The target is the Activator of Hsp90 ATPase homologue 1/2-like C-terminal domain-containing protein from Robiginitomaculum sp.

Target sequence: MDNYTAVINTDKSPKDAFIVVSQDIGSWWSEFEGSLNKLGDEAIFSFKPNPTTWTFRVTGYEEQRYFELACVKANHPHEGLPATIREEWLGTKLIFEIEPDGDGSKITLTHKGLVPRLDCYEVCVGGWDHFFKNSLKNYLDSRRG

Starting binder: NEEKHSEKQEIIFLLKELLKFLHRMLYELRKKGGGKDEKSREIRRAIIFMIWAVMWALDRMQR

Computed backbone of the complex, before any changes:
Amino acid sequence: MDNYTAVINTDKSPKDAFIVVSQDIGSWWSEFEGSLNKLGDEAIFSFKPNPTTWTFRVTGYEEQRYFELACVKANHPHEGLPATIREEWLGTKLIFEIEPDGDGSKITLTHKGLVPRLDCYEVCVGGWDHFFKNSLKNYLDSRRG
Amino acid sequence: NEEKHSEKQEIIFLLKELLKFLHRMLYELRKKGGGKDEKSREIRRAIIFMIWAVMWALDRMQR
């Protein structure tokens, strides 16, 4: 099993971490249209310039612990890579697991289906290293409330 | 106001051209020897980082 996985740690509680991961995802990753508040909700994530879009459906929602999105539509082109990468995320899942770590949390992202044989792998791993490891971490650290 | 829109569109155009060049560079590095050595991987990582930064900038400018 070679799914992309990454871990970050934060001093934010599991409650606060869950809110950031699930509700503030537009602030650290991709702006979206729709809803991510309960099982079955769908949202369209996009990067402008268009054409990058994904539609995700909430398939796991356990407050403070677990947030899962299944990709039900995908158009993710990168110039210079085969056109077949456009839909490589289709049927894959973003799985966020949150565990208490002292007064803070450990957050694990698993992108189930993002594996080395995909044409988009290297670019998408770089994307998660940028957004999950850096942007989300920085966003969590900046929220001193 | 019309002048500001023209300047904004020029920057968007230049960022799109930069994005195309970054993708082209990534493709050439991958084609050239498969990028197996550590230096090649480091350069590709830097290019990929720039690609996502440019994507983010374009997204913010076209909101």

All structures and binding outcomes here are computer predictions, not measurements.

The first candidate carries R44H+W52R+L58Q+D59M, which would seem to leave affinity far lower than that of the starting design, the initial template. The model cannot place it reliably. In the template, binder Trp52 nestles among target Phe47, His78, Val123, Gly127, His130 and Phe131, while binder Arg44 pairs with target Glu122. A charge in that largely nonpolar pocket is probably costly, though any of the swaps could contribute.

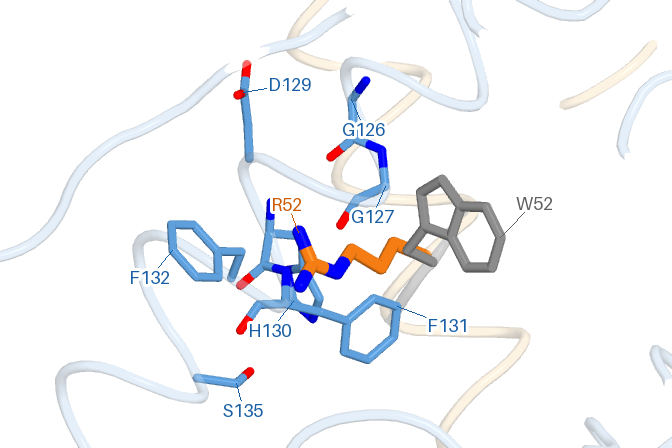
W52R laid onto the earlier pose near target Gly127, His130 and Phe131, with the old side chain gray, the new one orange and target residues blue. Throughout, dashed lines are the polar contacts of just the one model drawn; the text goes by what most predictions agree on, which may be fewer bonds.

Grafting K20R+Y27V+W56D+D59Q onto the template greatly improves its predicted grip. On the binder's second helix, Asp56 hydrogen-bonds to target His130 and rests against Phe131, which the bulky tryptophan only grazed. Binder Gln59 keeps the contact with target Phe47 and reaches the Trp29 backbone. On the first helix, Val27 settles against target Gly80, while Arg20 stays peripheral. No swap can be credited alone, and all four enter the template.

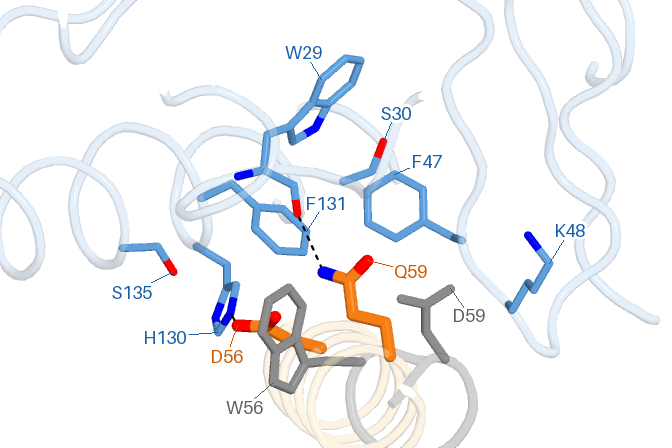
D59Q+W56D with target Trp29, Phe47, His130 and Phe131.

Scoring D56Q suggests much poorer binding. The glutamine still hydrogen-bonds to target His130 and adds a bond to Ser135, but no longer lies snugly against the histidine. The site apparently prefers aspartate's shorter reach or its negative charge, so Asp56 stays.

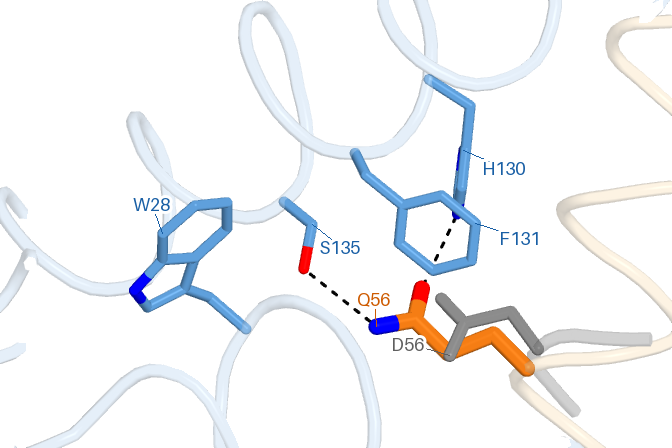
D56Q with target His130, Phe131 and Ser135.

With K16L+E17R, the candidate is predicted to bind more tightly than the template. Neither first-helix swap adds a contact: Leu16 touches target Pro49 less than the lysine did, and position 17 stays off the interface. The gain may be indirect, since binder Arg20 now forms a salt bridge with target Glu79 and binder Gln62 meets target Lys48 and Pro49. Both swaps are kept.

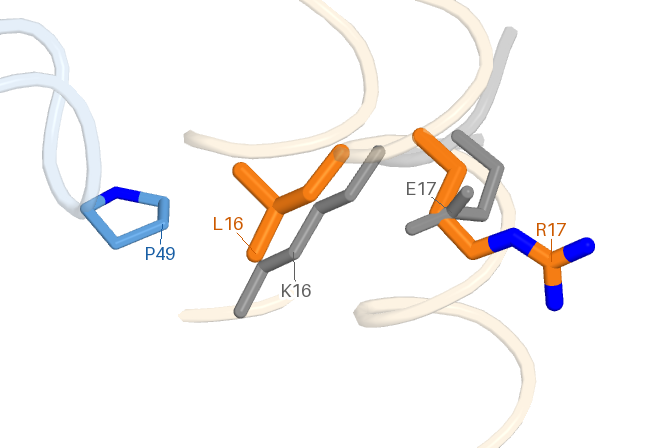
K16L+E17R with target Pro49.

M55Q+L58I in the second helix strongly disfavors binding in the model. Binder Met55 lies against target Phe47 and Asn50, and binder Leu58 against target Pro49, but neither replacement holds a steady contact. The binder shifts, and its first helix loses links to target His78 and Glu79. The template stands.

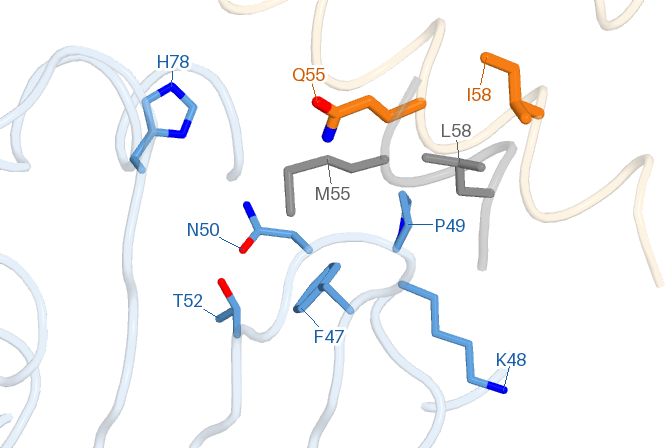
M55Q+L58I with target Phe47, Pro49 and Asn50.

Model output for K31N shows essentially unaltered binding. Neither lysine nor asparagine at this first-helix position engages the target steadily, which likely explains the indifference. The template keeps Lys31.

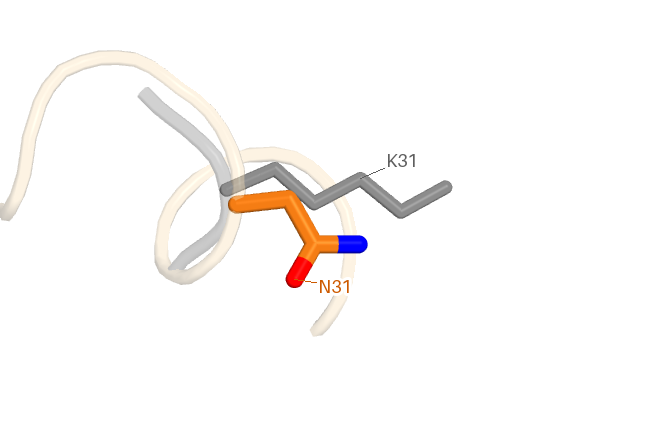
K31N, with no target residue close enough to draw.

It would seem that M55Q alone leaves affinity far lower. The glutamine only skims the target loop from Lys48 to Asn50 and gives up Phe47, while binder Trp52 loses target His76 and His78. Methionine's flexible, nonpolar chain probably suits the aromatic Phe47 better than an amide does, and it is retained.

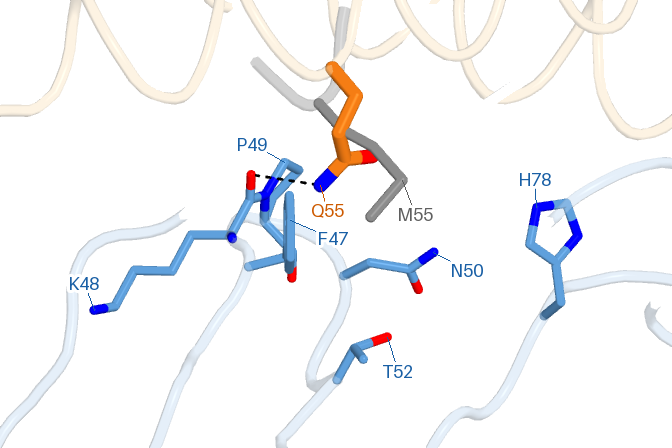
M55Q with target Phe47, Lys48, Pro49 and Asn50.

Grafting F49M onto the template improves its modelled grip. The phenylalanine only brushes target His130, whereas methionine lies along Gly126, Asp129 and His130, perhaps because an unbranched chain follows this helix surface better than a rigid ring. Salt bridges also appear from binder Arg45 to target Asp129 and from binder Arg63 to target Glu31. Met49 joins the template.

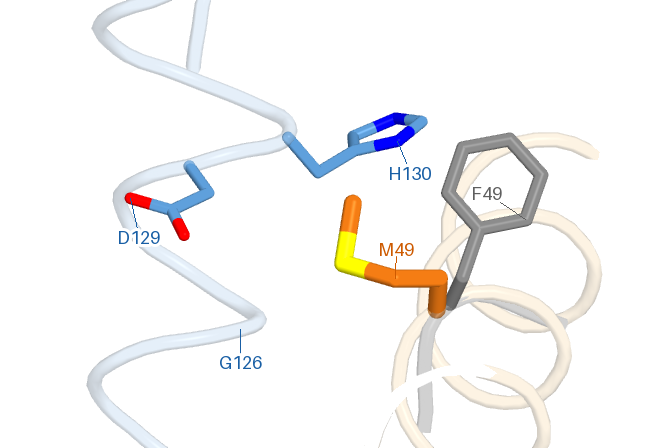
F49M with target Gly126, Asp129 and His130.

Scoring R20L+R60K suggests much poorer binding. Leucine cannot replace binder Arg20's salt bridge to target Glu79, and binder His23 also lets go of target His78 and Glu79. Position 60 hardly reaches target Ser27 with either side chain, so position 20 is the likelier cause. Neither swap is kept.

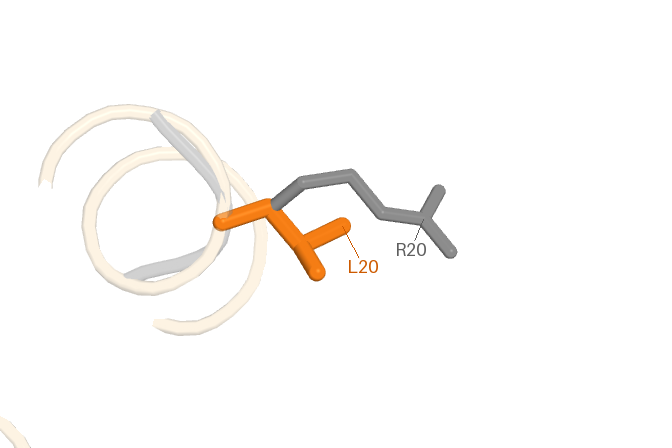
R20L, with the old binder laid onto the new pose and no target residue close enough to draw.

The next candidate, L19W+R20Y, is predicted to be a far looser binder than the template. Binder Trp19 covers target Pro49 and Asn50, where leucine made only glancing contact with Asn50. However, Tyr20 abandons target Glu79, and binder His23 and Leu26 lose target His78 and Leu81. The added bulk does not appear to compensate, and the pair is dropped.

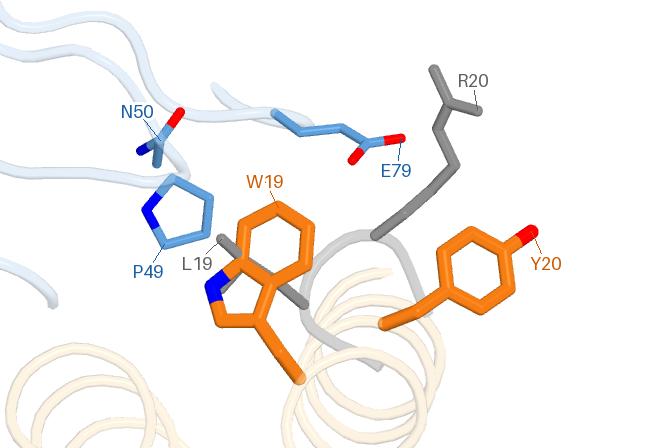
L19W+R20Y with target Pro49, Asn50 and Glu79.

L26V+R30L+A53P+Q62I strongly disfavors predicted binding. Binder Leu26 and Arg30 both lean on target Leu81, which their shorter replacements miss, and Ile62 retains little of the glutamine's contact with target Lys48 and Pro49. Binder Pro53 touches target His130, but proline tends to distort a helix. The binder moves on the target, and the candidate is set aside.

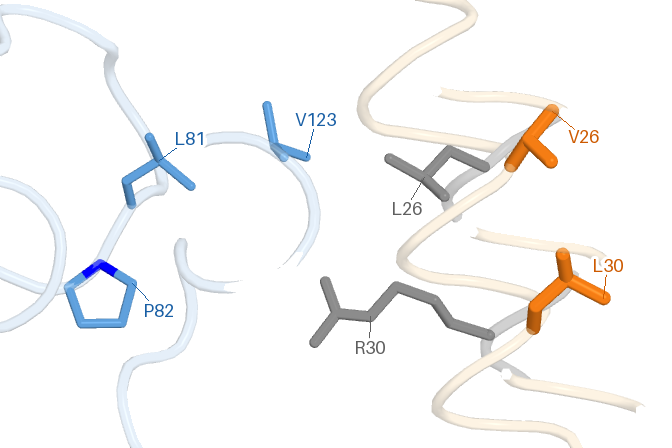
R30L+L26V with target Leu81, Pro82 and Val123.

Model output for V27R+R30I+W52L+R60N points to severely impaired binding, with no trustworthy placement. Leucine is too small to fill the space of binder Trp52 and lacks the ring NH that can hydrogen-bond to the target's Val123 backbone. The swaps at 27 and 30 also alter residues facing target Gly80 and Leu81, so the cause may be shared. The template is unchanged.

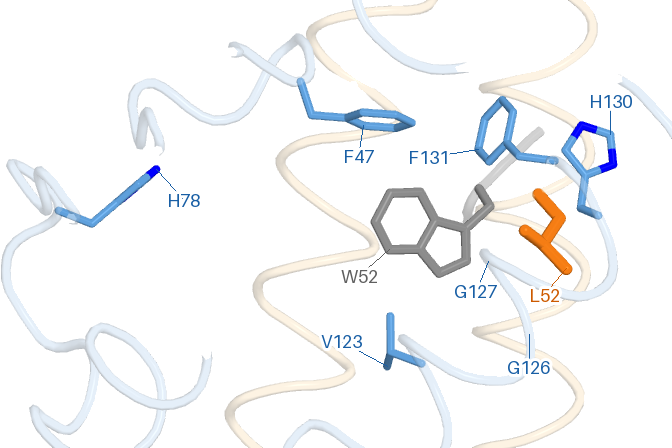
W52L with target Phe47, Val123, His130 and Phe131.

It would seem that L19M+R20V+R30G+R45K leaves affinity far lower. None of the new residues holds the target steadily. The salt bridges to target Glu79 and Asp129 vanish, as does contact with Leu81, and glycine may also weaken the binder's first helix. Even the still-positive Lys45 fails to stand in for arginine. All four are discarded.

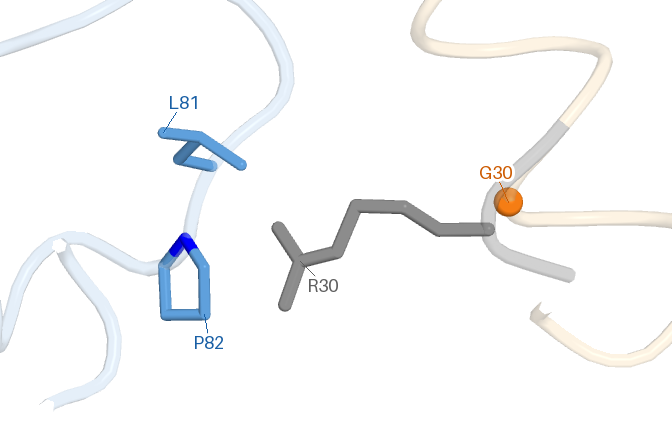
R30G with target Leu81 and Pro82.

Grafting M55Q onto the present template, which includes Met49, loosens its predicted grip. This time the glutamine hydrogen-bonds to the target's Lys48 backbone, but it again forfeits Phe47, and binder Arg20 and His23 lose their links to target Glu79 and His78. The polar bond seems a poor trade for nonpolar contact, so Met55 remains.

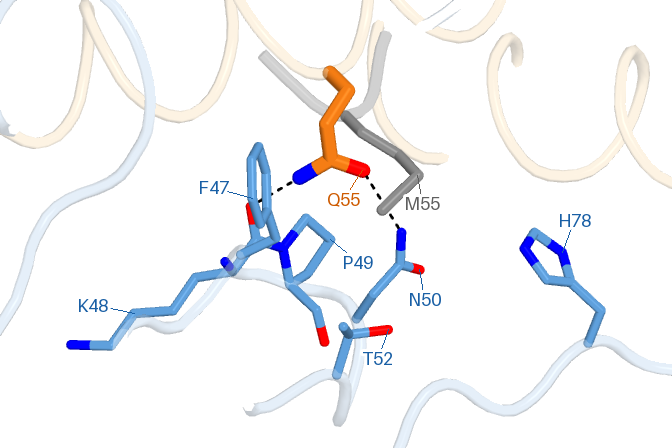
M55Q with target Phe47, Lys48 and His78.

Scoring K8R+M55Q suggests poorer binding. Binder position 8 has no stable target contact with either residue, and Gln55 again exchanges target Phe47 and Asn50 for the Lys48 backbone. The result resembles M55Q alone, implying that K8R matters little. Neither is adopted.

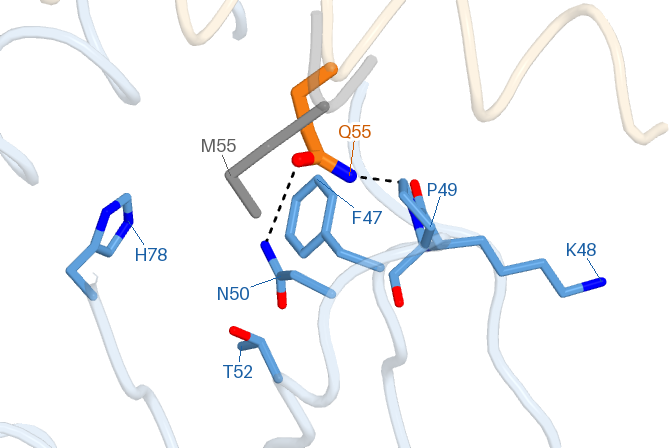
M55Q with target Phe47, Lys48 and Asn50.

With R20K+L26H+R44F+I48L, the candidate is expected to bind far more loosely than the template. Binder Leu48 preserves isoleucine's contacts with target Glu122 and Val123, but Phe44 can only rest against Glu122, where arginine paired with its charge. Binder Lys20 and His26 lose target Glu79 and Leu81. Both helices thus give up a salt bridge, and the template stands.

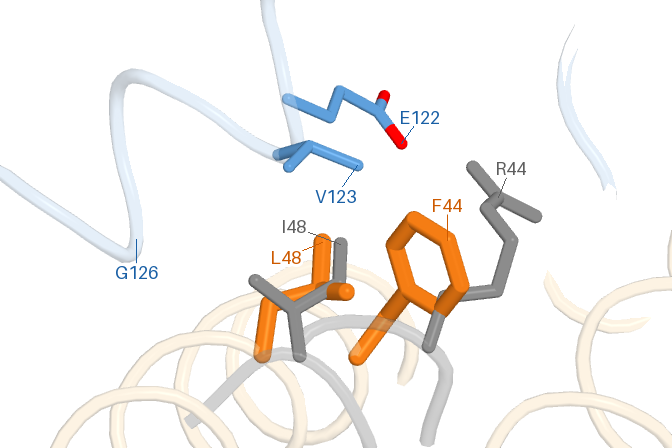
I48L+R44F with target Glu122, Val123 and Gly126.

R45A+I51V+D56Q+Q59N strongly disfavors binding in the model. Binder Ala45 cannot pair with target Asp129, and the shorter Asn59 keeps target Phe47 and Lys48 but loses the Trp29 backbone. Position 51 remains marginal to target His78. D56Q, already costly alone, could account for much of the decline. None is carried forward.

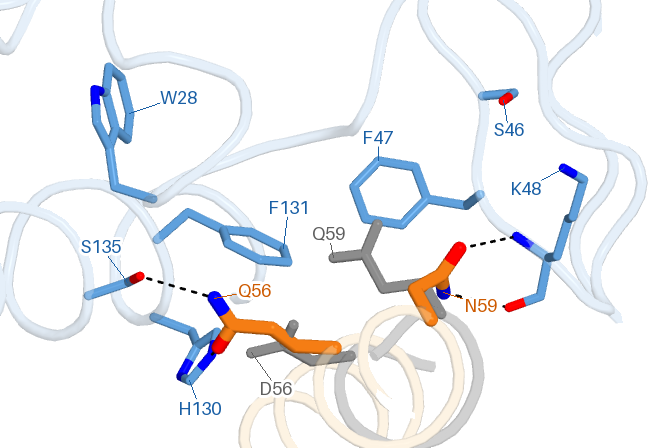
Q59N+D56Q with target Phe47, Lys48, His130 and Ser135.

Model output for W52L+D56L indicates severely impaired binding, and the candidate finds no dependable position on the target. The leucines remove both the binder's large aromatic anchor and its hydrogen-bonding partner for target His130. Nonpolar character alone appears insufficient here, and the template is retained.

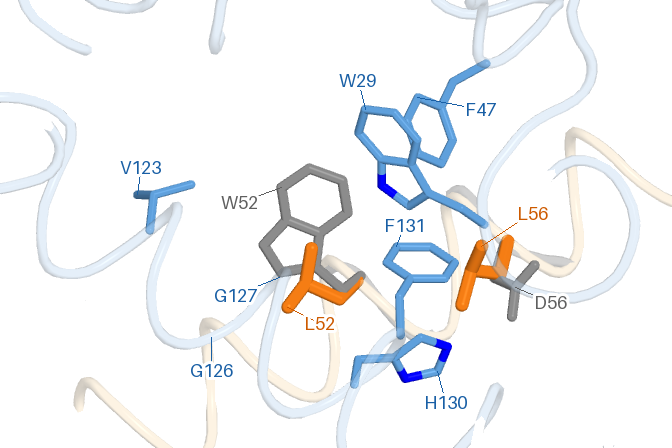
W52L+D56L laid onto the earlier pose near target Phe47, Val123, His130 and Phe131.

The best design overall carries K16L+E17R+K20R+Y27V+F49M+W56D+D59Q. It has a confidently modelled interface and is predicted to bind far better than the starting design.

Final binder: NEEKHSEKQEIIFLLLRLLRFLHRMLVELRKKGGGKDEKSREIRRAIIMMIWAVMDALQRMQR

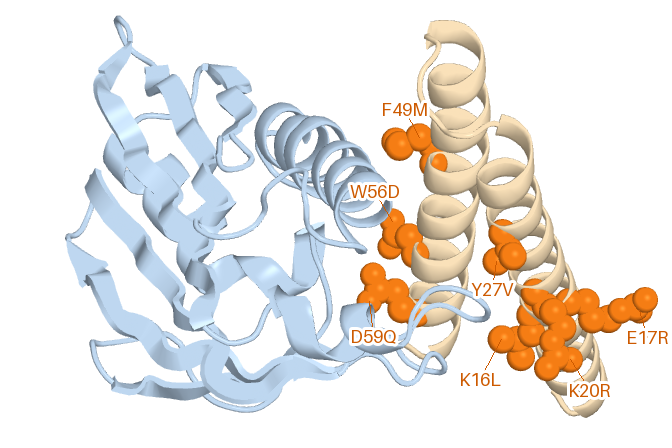
The final complex, with the target pale blue, the binder pale orange and side chains that differ from the start as orange spheres.

The predictions favor a second helix built around Trp52, which fills the target pocket lined by Phe47, Val123, Gly127, His130 and Phe131, although it is never swapped alone. Single swaps give the firmest guidance: methionine over phenylalanine at binder position 49, methionine over glutamine at 55 beside target Phe47, and aspartate over glutamine at 56 beside target His130. Binder Gln59 adds hydrogen bonds to the target backbone.

Around this core, grouped swaps support arginines at binder positions 20, 44 and 45, facing target Glu79, Glu122 and Asp129. They also support keeping the first helix against the target loop from His78 to Leu81, through binder His23, Leu26, Val27 and Arg30. The changes to avoid are shrinking or charging position 52, removing those salt bridges, shortening the side chains that reach target Leu81, and giving up close packing for an extra hydrogen bond.